Mutating a minibinder against RadC

The target is RadC, a bacterial protein annotated as a DNA repair protein.

Target sequence: MKRFEDYGDLKDTDILKKILKKDYKEEILLKTLEKIYLNFPEISFDILDQLEEEDKNLLFSIFQFYERIKEKEKRIRSPKDVFSLLKDIEKRRQENFIVISLDSSMKIIQKRTVFIGTLNTTFVHPREVFADPIVDRACGIIVAHNHPSSNVEPSSEDDLVTSRLVDAGKILGIEVYDHIILSKDSYYSYKEKKPEFFR

Starting binder, 89 residues: STLLENIFLNPPEDLGENREPYEKALLFQEYQKEEARKQEKEAKTPEEKRRVYEDQEGDVAVLVRAYRKLGVRVWVREPDGTVKVYEPQ

This is the structural model for those sequences.
Amino acid sequence: MKRFEDYGDLKDTDILKKILKKDYKEEILLKTLEKIYLNFPEISFDILDQLEEEDKNLLFSIFQFYERIKEKEKRIRSPKDVFSLLKDIEKRRQENFIVISLDSSMKIIQKRTVFIGTLNTTFVHPREVFADPIVDRACGIIVAHNHPSSNVEPSSEDDLVTSRLVDAGKILGIEVYDHIILSKDSYYSYKEKKPEFFR
Amino acid sequence: STLLENIFLNPPEDLGENREPYEKALLFQEYQKEEARKQEKEAKTPEEKRRVYEDQEGDVAVLVRAYRKLGVRVWVREPDGTVKVYEPQ
């Protein structure tokens, strides 16, 4: 059986030549690669300015697609993994409540923003949290939200929401593994700090 | 008495991989029925009763969507006595 092309032995500039539609001098390919290496995984449209517009769009689209595929393979092993996954949320000016569905191996099935705004038990309701994880066939979930302040300590409303969701999860057989509160550069894990909520 | 009691299910004979999540959806519905009954007991003003009713409408909508995604036909008896039929997705 004839194999498809194997890039394992190619230089990175040779790989770029195969991807890009236009011919570039080696110098331009090297400069482009240097910028990619320096900025990855945060590839912006502007770092590709050495390329013509068509190839900028092409390469940028490939990076976006790769990140989407890579995100689907992620597993959660610790609260730090949740913090890393939700970096884009920690800076938001409103509270965002996120539900992460997980399979039996802690692989992410789906990540959803369920509510945006001031959290309380009226708006963060078990129906909004569990309906989609049931259809996902989730073994369990992790819930998370950000505090726009620098303070990750839970509020009394956060405690009520956590308790209510844990109780519902026990009835449904979809375990709530943790509740993570995020702010810039820090997090609070209920499982680590208040494990009694999960008994 | 709650709107959740007016949901009727017609699952296919073989749910396959959807059997387990269907059973969890049934448990979820029972949980929501109990919460709805509690809220009805506690509501005293017309405004509180309206909010409880609207909350139940949200519960019904979410359950119907979940059952349909699991391949289950759903019938909902409306307060006026009419029956809406929701086909599986």

The site is a mostly helical patch of RadC, where nonpolar residues such as Pro126, Ile134 and Leu172 lie alongside the charged Arg127, Asp132 and Arg137. Binder helices 1 and 2 cover it. All structures and binding effects here are computed predictions, not experimental findings. Mutations are always in the binder, and each is made on the running best, initially the starting sequence.

Design 1. Ala25, in helix 1, grazes the target's Ile134. What does A25T do to predicted affinity? Result: it reduces it sharply. No reliable bound arrangement emerges. Threonine is larger, branched and less suited to helices, so it may not fit here.

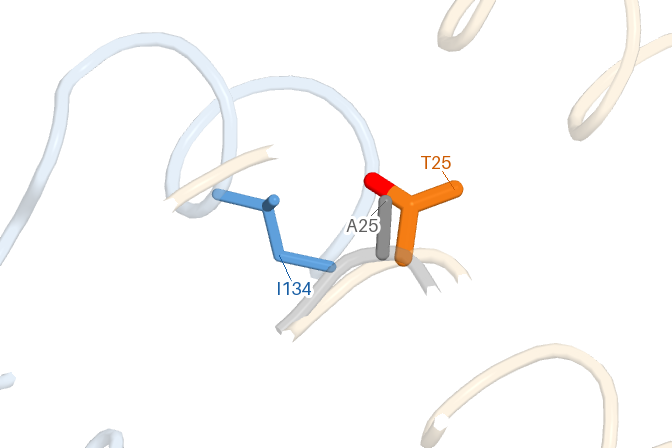
A25T beside the target's Ile134, with the old side chain gray, the new one orange and target residues blue. The close-ups each come from a single predicted structure, whose polar contacts are dashed; the discussion ignores those that don't recur across predictions.

Design 2. Asp55, in helix 2, forms a salt bridge with the target's Arg127. Does D55A give RadC a stronger predicted partner? Result: no, an equivalent one, and it is not kept. Alanine only brushes Arg127. The bridge seems dispensable, perhaps because the binder's Asp59 also pairs with that arginine.

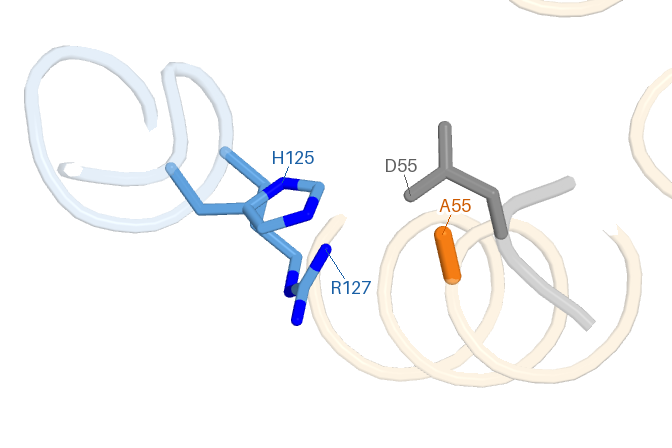
D55A with the target's His125 and Arg127.

Design 3. Gly58, in helix 2, makes marginal contact with the target's Arg127. Is G58E predicted to bind better, worse or equally? Result: better, and it becomes the running best. Glutamate lies against Arg127, although near the target's like-charged Glu128. Added contact, attraction to arginine and a steadier helix probably outweigh that repulsion.

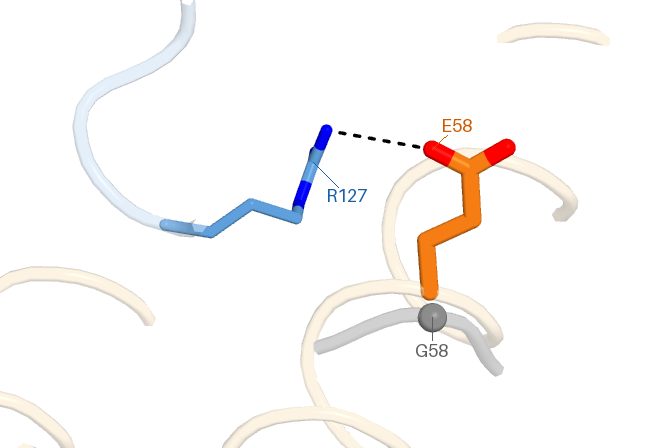
G58E with the target's Arg127.

Design 4. Pro21, in helix 1, rests against the target's Ile134 and Arg137. Would P21F be a stronger or weaker candidate? Result: weaker, by prediction. Phenylalanine keeps Arg137 but loses Ile134. The binder's Lys24 leaves the target's Ile134 and Ile174, and its Glu17 loses a backbone hydrogen bond to Arg137. The bulky ring probably shifts the helix, and new contacts elsewhere do not compensate.

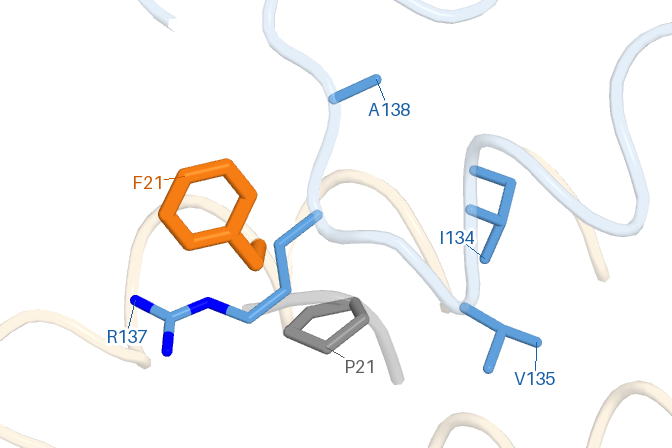
P21F with the target's Ile134, Val135, Arg137 and Ala138.

Design 5. P21A replaces the same proline, again next to the target's Ile134 and Arg137. Does it leave modelled binding better or worse? Result: about equal, so proline stays. Alanine touches only Ile134, while the binder's Glu17 gains a salt bridge to Arg137. A compact residue that reaches Ile134 appears sufficient.

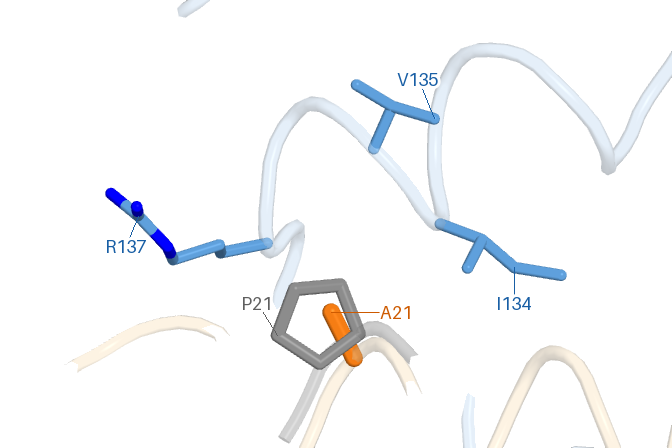
P21A with the target's Ile134, Val135 and Arg137.

Design 6. Tyr31, in helix 1, lies across the target's Pro126, Ala168 and Ile171. How does Y31H affect computed affinity? Result: it lowers it greatly. Histidine retains only Ile171, and the binder's Phe28 loses the target's Phe130 and Ala131. The smaller, more polar ring likely covers this nonpolar patch poorly.

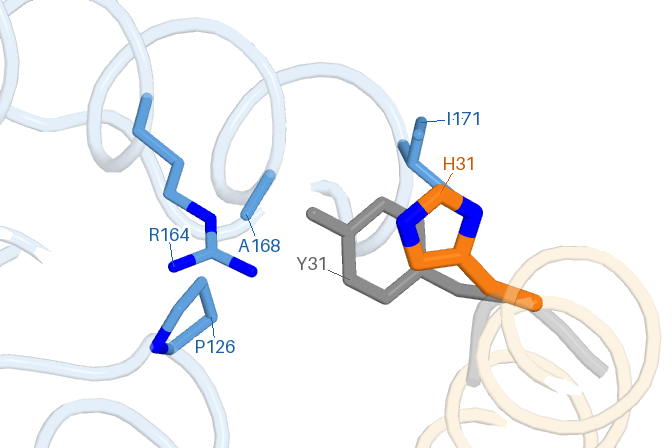
Y31H with the target's Pro126, Arg164, Ala168 and Ile171.

Design 7. Asp59, in helix 2, lies against the target's Arg127 and forms a salt bridge with it. Does D59W make a stronger predicted partner? Result: no, a far weaker one. The binder cannot be placed with confidence. Lost charge, added bulk or both could be responsible.

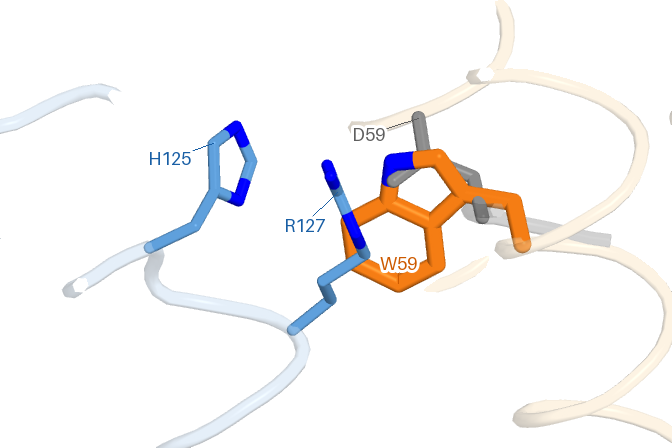
D59W with the target's His125 and Arg127.

Design 8. Phe28, in helix 1, contacts the target's Pro126, Arg127, Phe130, Ala131, Ile134 and Leu172. Is F28L a better, worse or equivalent binder in the prediction? Result: better, and it is carried forward. Leucine gives up Pro126 and Phe130, and the binder's Glu58 no longer nestles against Arg127, but its Glu35 gains a salt bridge to the target's Arg164. A smaller hydrophobic side chain may let the helix settle more favorably.

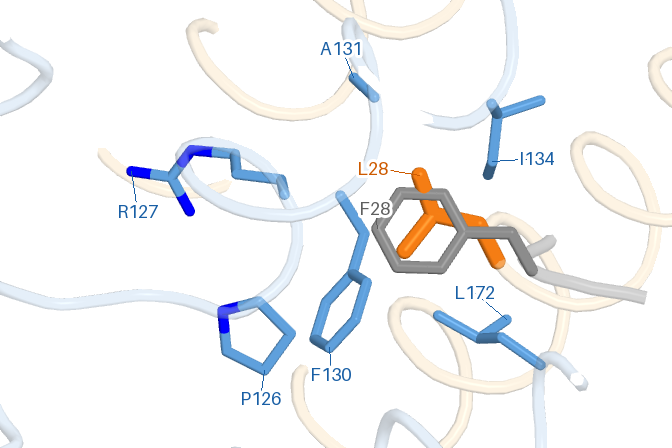
F28L with the target's Pro126, Arg127, Phe130, Ala131, Ile134 and Leu172.

Design 9. Glu17, in the loop before helix 1, makes a backbone hydrogen bond with the target's Arg137. Would E17Q be a stronger or weaker candidate? Result: neither, as modelled, so glutamate stays. The hydrogen bond survives, as expected of a bond that needs no side-chain charge.

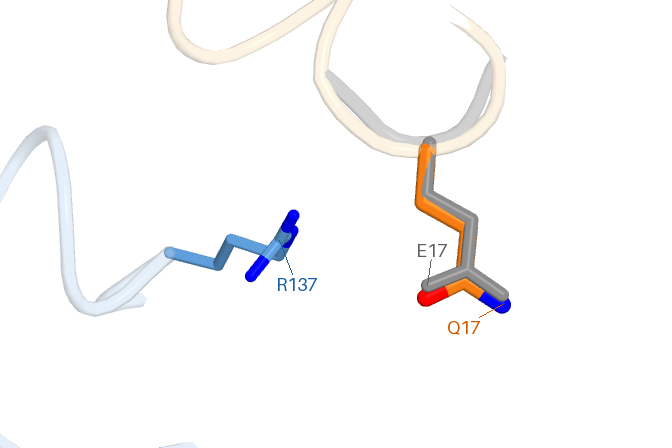
E17Q with the target's Arg137.

Design 10. D59Q replaces the aspartate paired with the target's Arg127. Does it leave predicted binding better or worse? Result: much worse. Glutamine still touches Arg127, and the binder's Gln32 now does too, but the salt bridge is gone. That points to charge mattering more than mere contact.

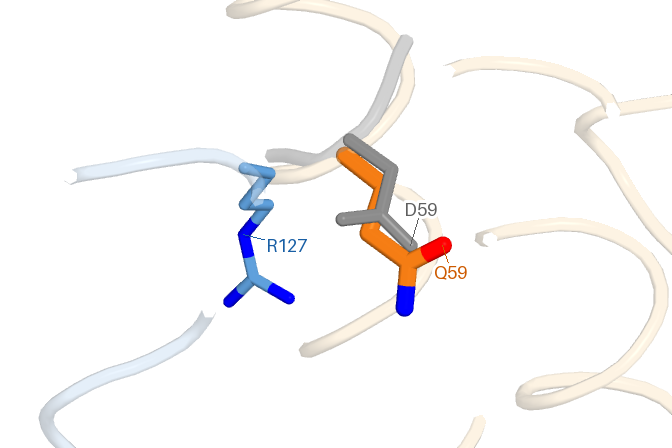
D59Q with the target's Arg127.

Design 11. Glu35, in helix 1, forms a salt bridge with the target's Arg164. What does E35K do to predicted affinity? Result: it cuts it severely. No dependable complex is found. Reversing the charge presumably turns attraction to Arg164 into repulsion.

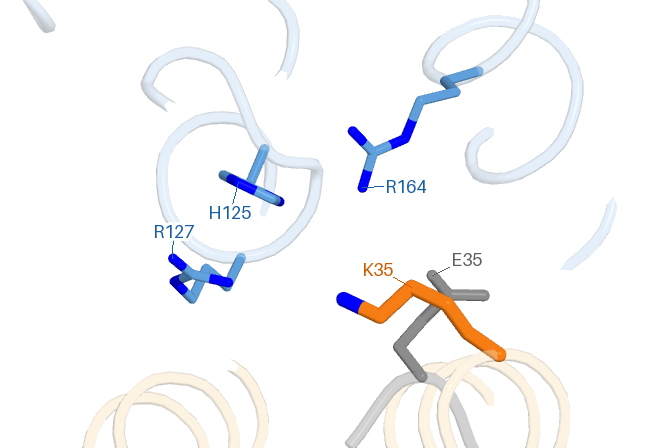
E35K with the target's His125, Arg127 and Arg164.

Design 12. D59L puts a hydrophobic side chain in place of the aspartate that bridges to the target's Arg127. Is the predicted partner stronger? Result: no, much weaker. The binder's placement becomes uncertain. Tryptophan, glutamine and leucine differ in size and polarity but all lack negative charge, which is the likely common cause.

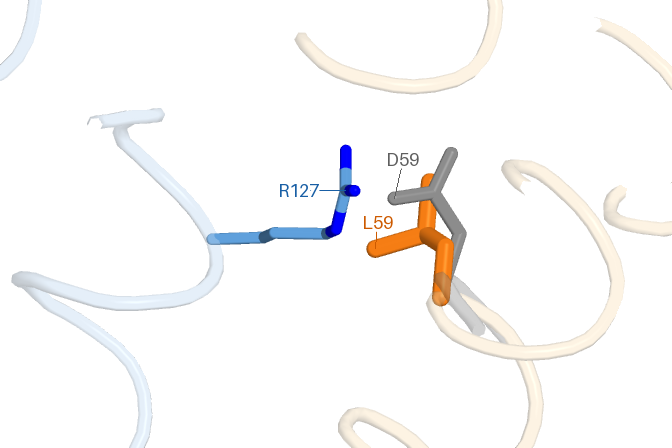
D59L with the target's Arg127.

Design 13. Glu58, in helix 2, now forms a salt bridge with the target's Arg127 and sits near its Glu128. Is E58D predicted to be better, worse or equivalent? Result: equivalent, and glutamate is retained. Aspartate keeps the bridge and lies against Arg127, with no close approach to Glu128. Either acid seems to serve.

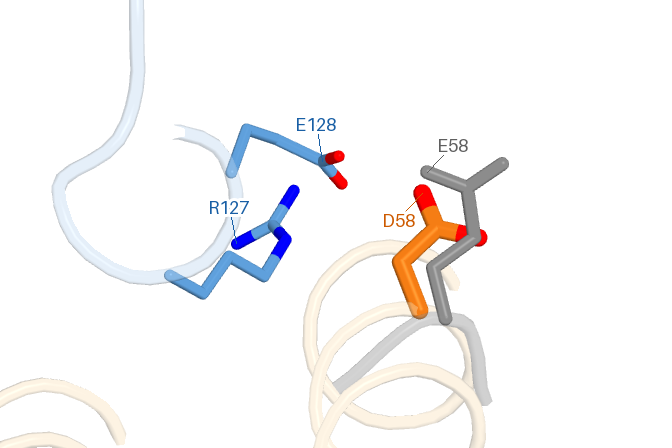
E58D with the target's Arg127 and Glu128.

Design 14. Gln32, in helix 1, only skims the target's Pro126 and Arg127. Would Q32L be a stronger or weaker candidate? Result: far stronger, by prediction, and it becomes the running best. Leucine presses against Arg127, as the binder's Glu58 does once more, while its Asp59 loses snug contact but keeps the salt bridge. Leucine probably covers the nonpolar stem of the arginine, leaving the charged tip to the acids.

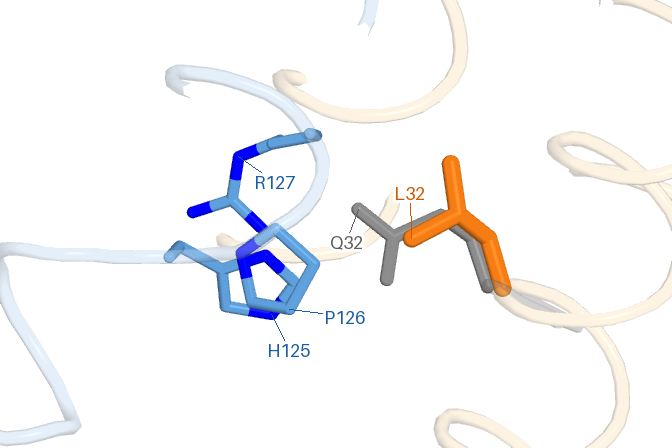
Q32L with the target's His125, Pro126 and Arg127.

Design 15. Asn18, in helix 1, hydrogen-bonds to the target's Arg137. Does N18W leave modelled binding better or worse? Result: about equal, so asparagine stays. Tryptophan rests against Arg137, apparently trading the hydrogen bond for a contact of similar worth.

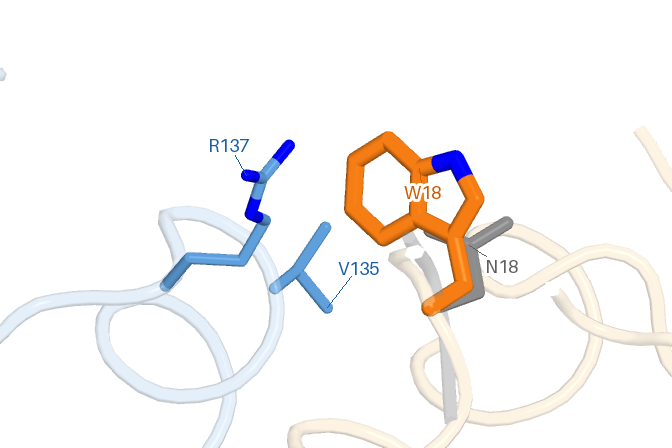
N18W with the target's Val135 and Arg137.

Design 16. Y31G removes the helix 1 ring that covers the target's Pro126, Ala168 and Ile171. What happens to computed affinity? Result: it drops steeply. Glycine makes no lasting contact, and the binder's Leu27 loses the target's Leu172, although its Asp59 settles back against Arg127. As with histidine, an uncovered patch is the likely cost, and glycine may also loosen the helix.

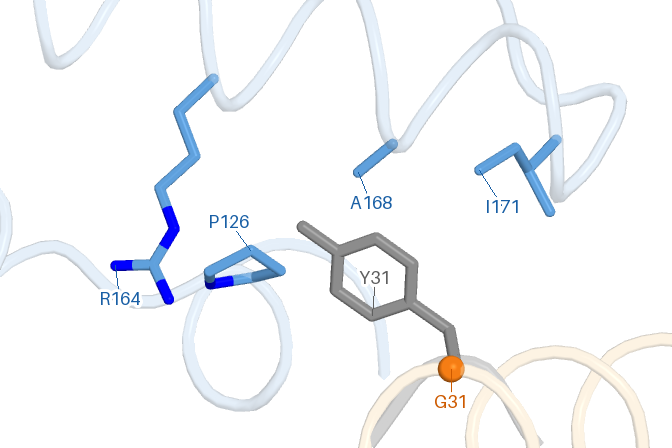
Y31G with the target's Pro126, Arg164, Ala168 and Ile171.

Design 17. Glu17, in the loop, now has a salt bridge as well as a backbone hydrogen bond to the target's Arg137. Does E17I give a stronger predicted partner? Result: no, an equivalent one, and it is not kept. Isoleucine replaces both bonds with simple contact against Arg137. Together with E17Q, this suggests a tolerant position.

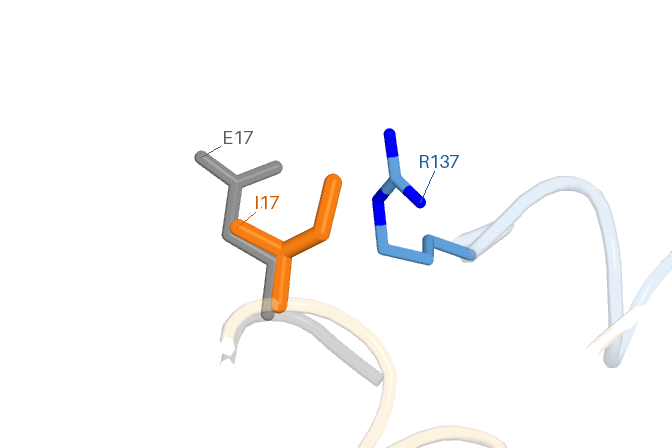
E17I with the target's Arg137.

The overall best is design 14, which carries G58E, F28L and Q32L. It is predicted to bind far better than the starting binder, and its interface is modelled with confidence.

Final sequence: STLLENIFLNPPEDLGENREPYEKALLLQEYLKEEARKQEKEAKTPEEKRRVYEDQEEDVAVLVRAYRKLGVRVWVREPDGTVKVYEPQ

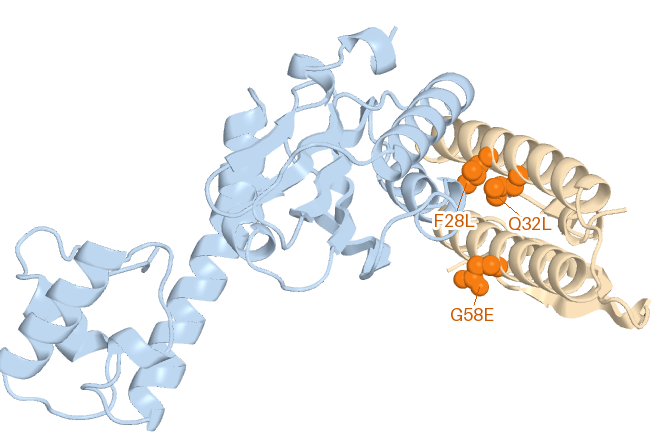
The whole final complex, with the target pale blue, the binder pale orange and side chains that differ from the start as orange spheres.

The predictions favor a binder that surrounds RadC's Arg127 with both acidic and hydrophobic side chains: aspartate at binder position 59, either acid at 58 and leucine at 32. Along helix 1, they favor leucine over phenylalanine at 28, facing the target's Ala131, Ile134 and Leu172; tyrosine at 31, covering its Pro126, Ala168 and Ile171; and glutamate at 35, opposite its Arg164. Compact residues suit positions 21 and 25, beside the target's Ile134.

Binder positions 17, 18 and 55 accept the changes tried. The binder's Lys24, Leu27, Val62, Lys69 and Leu70 also contact RadC, but were not varied. The predictions argue against removing the charge at 59, reversing it at 35, shrinking the tyrosine at 31, or adding bulk with phenylalanine at 21 or threonine at 25.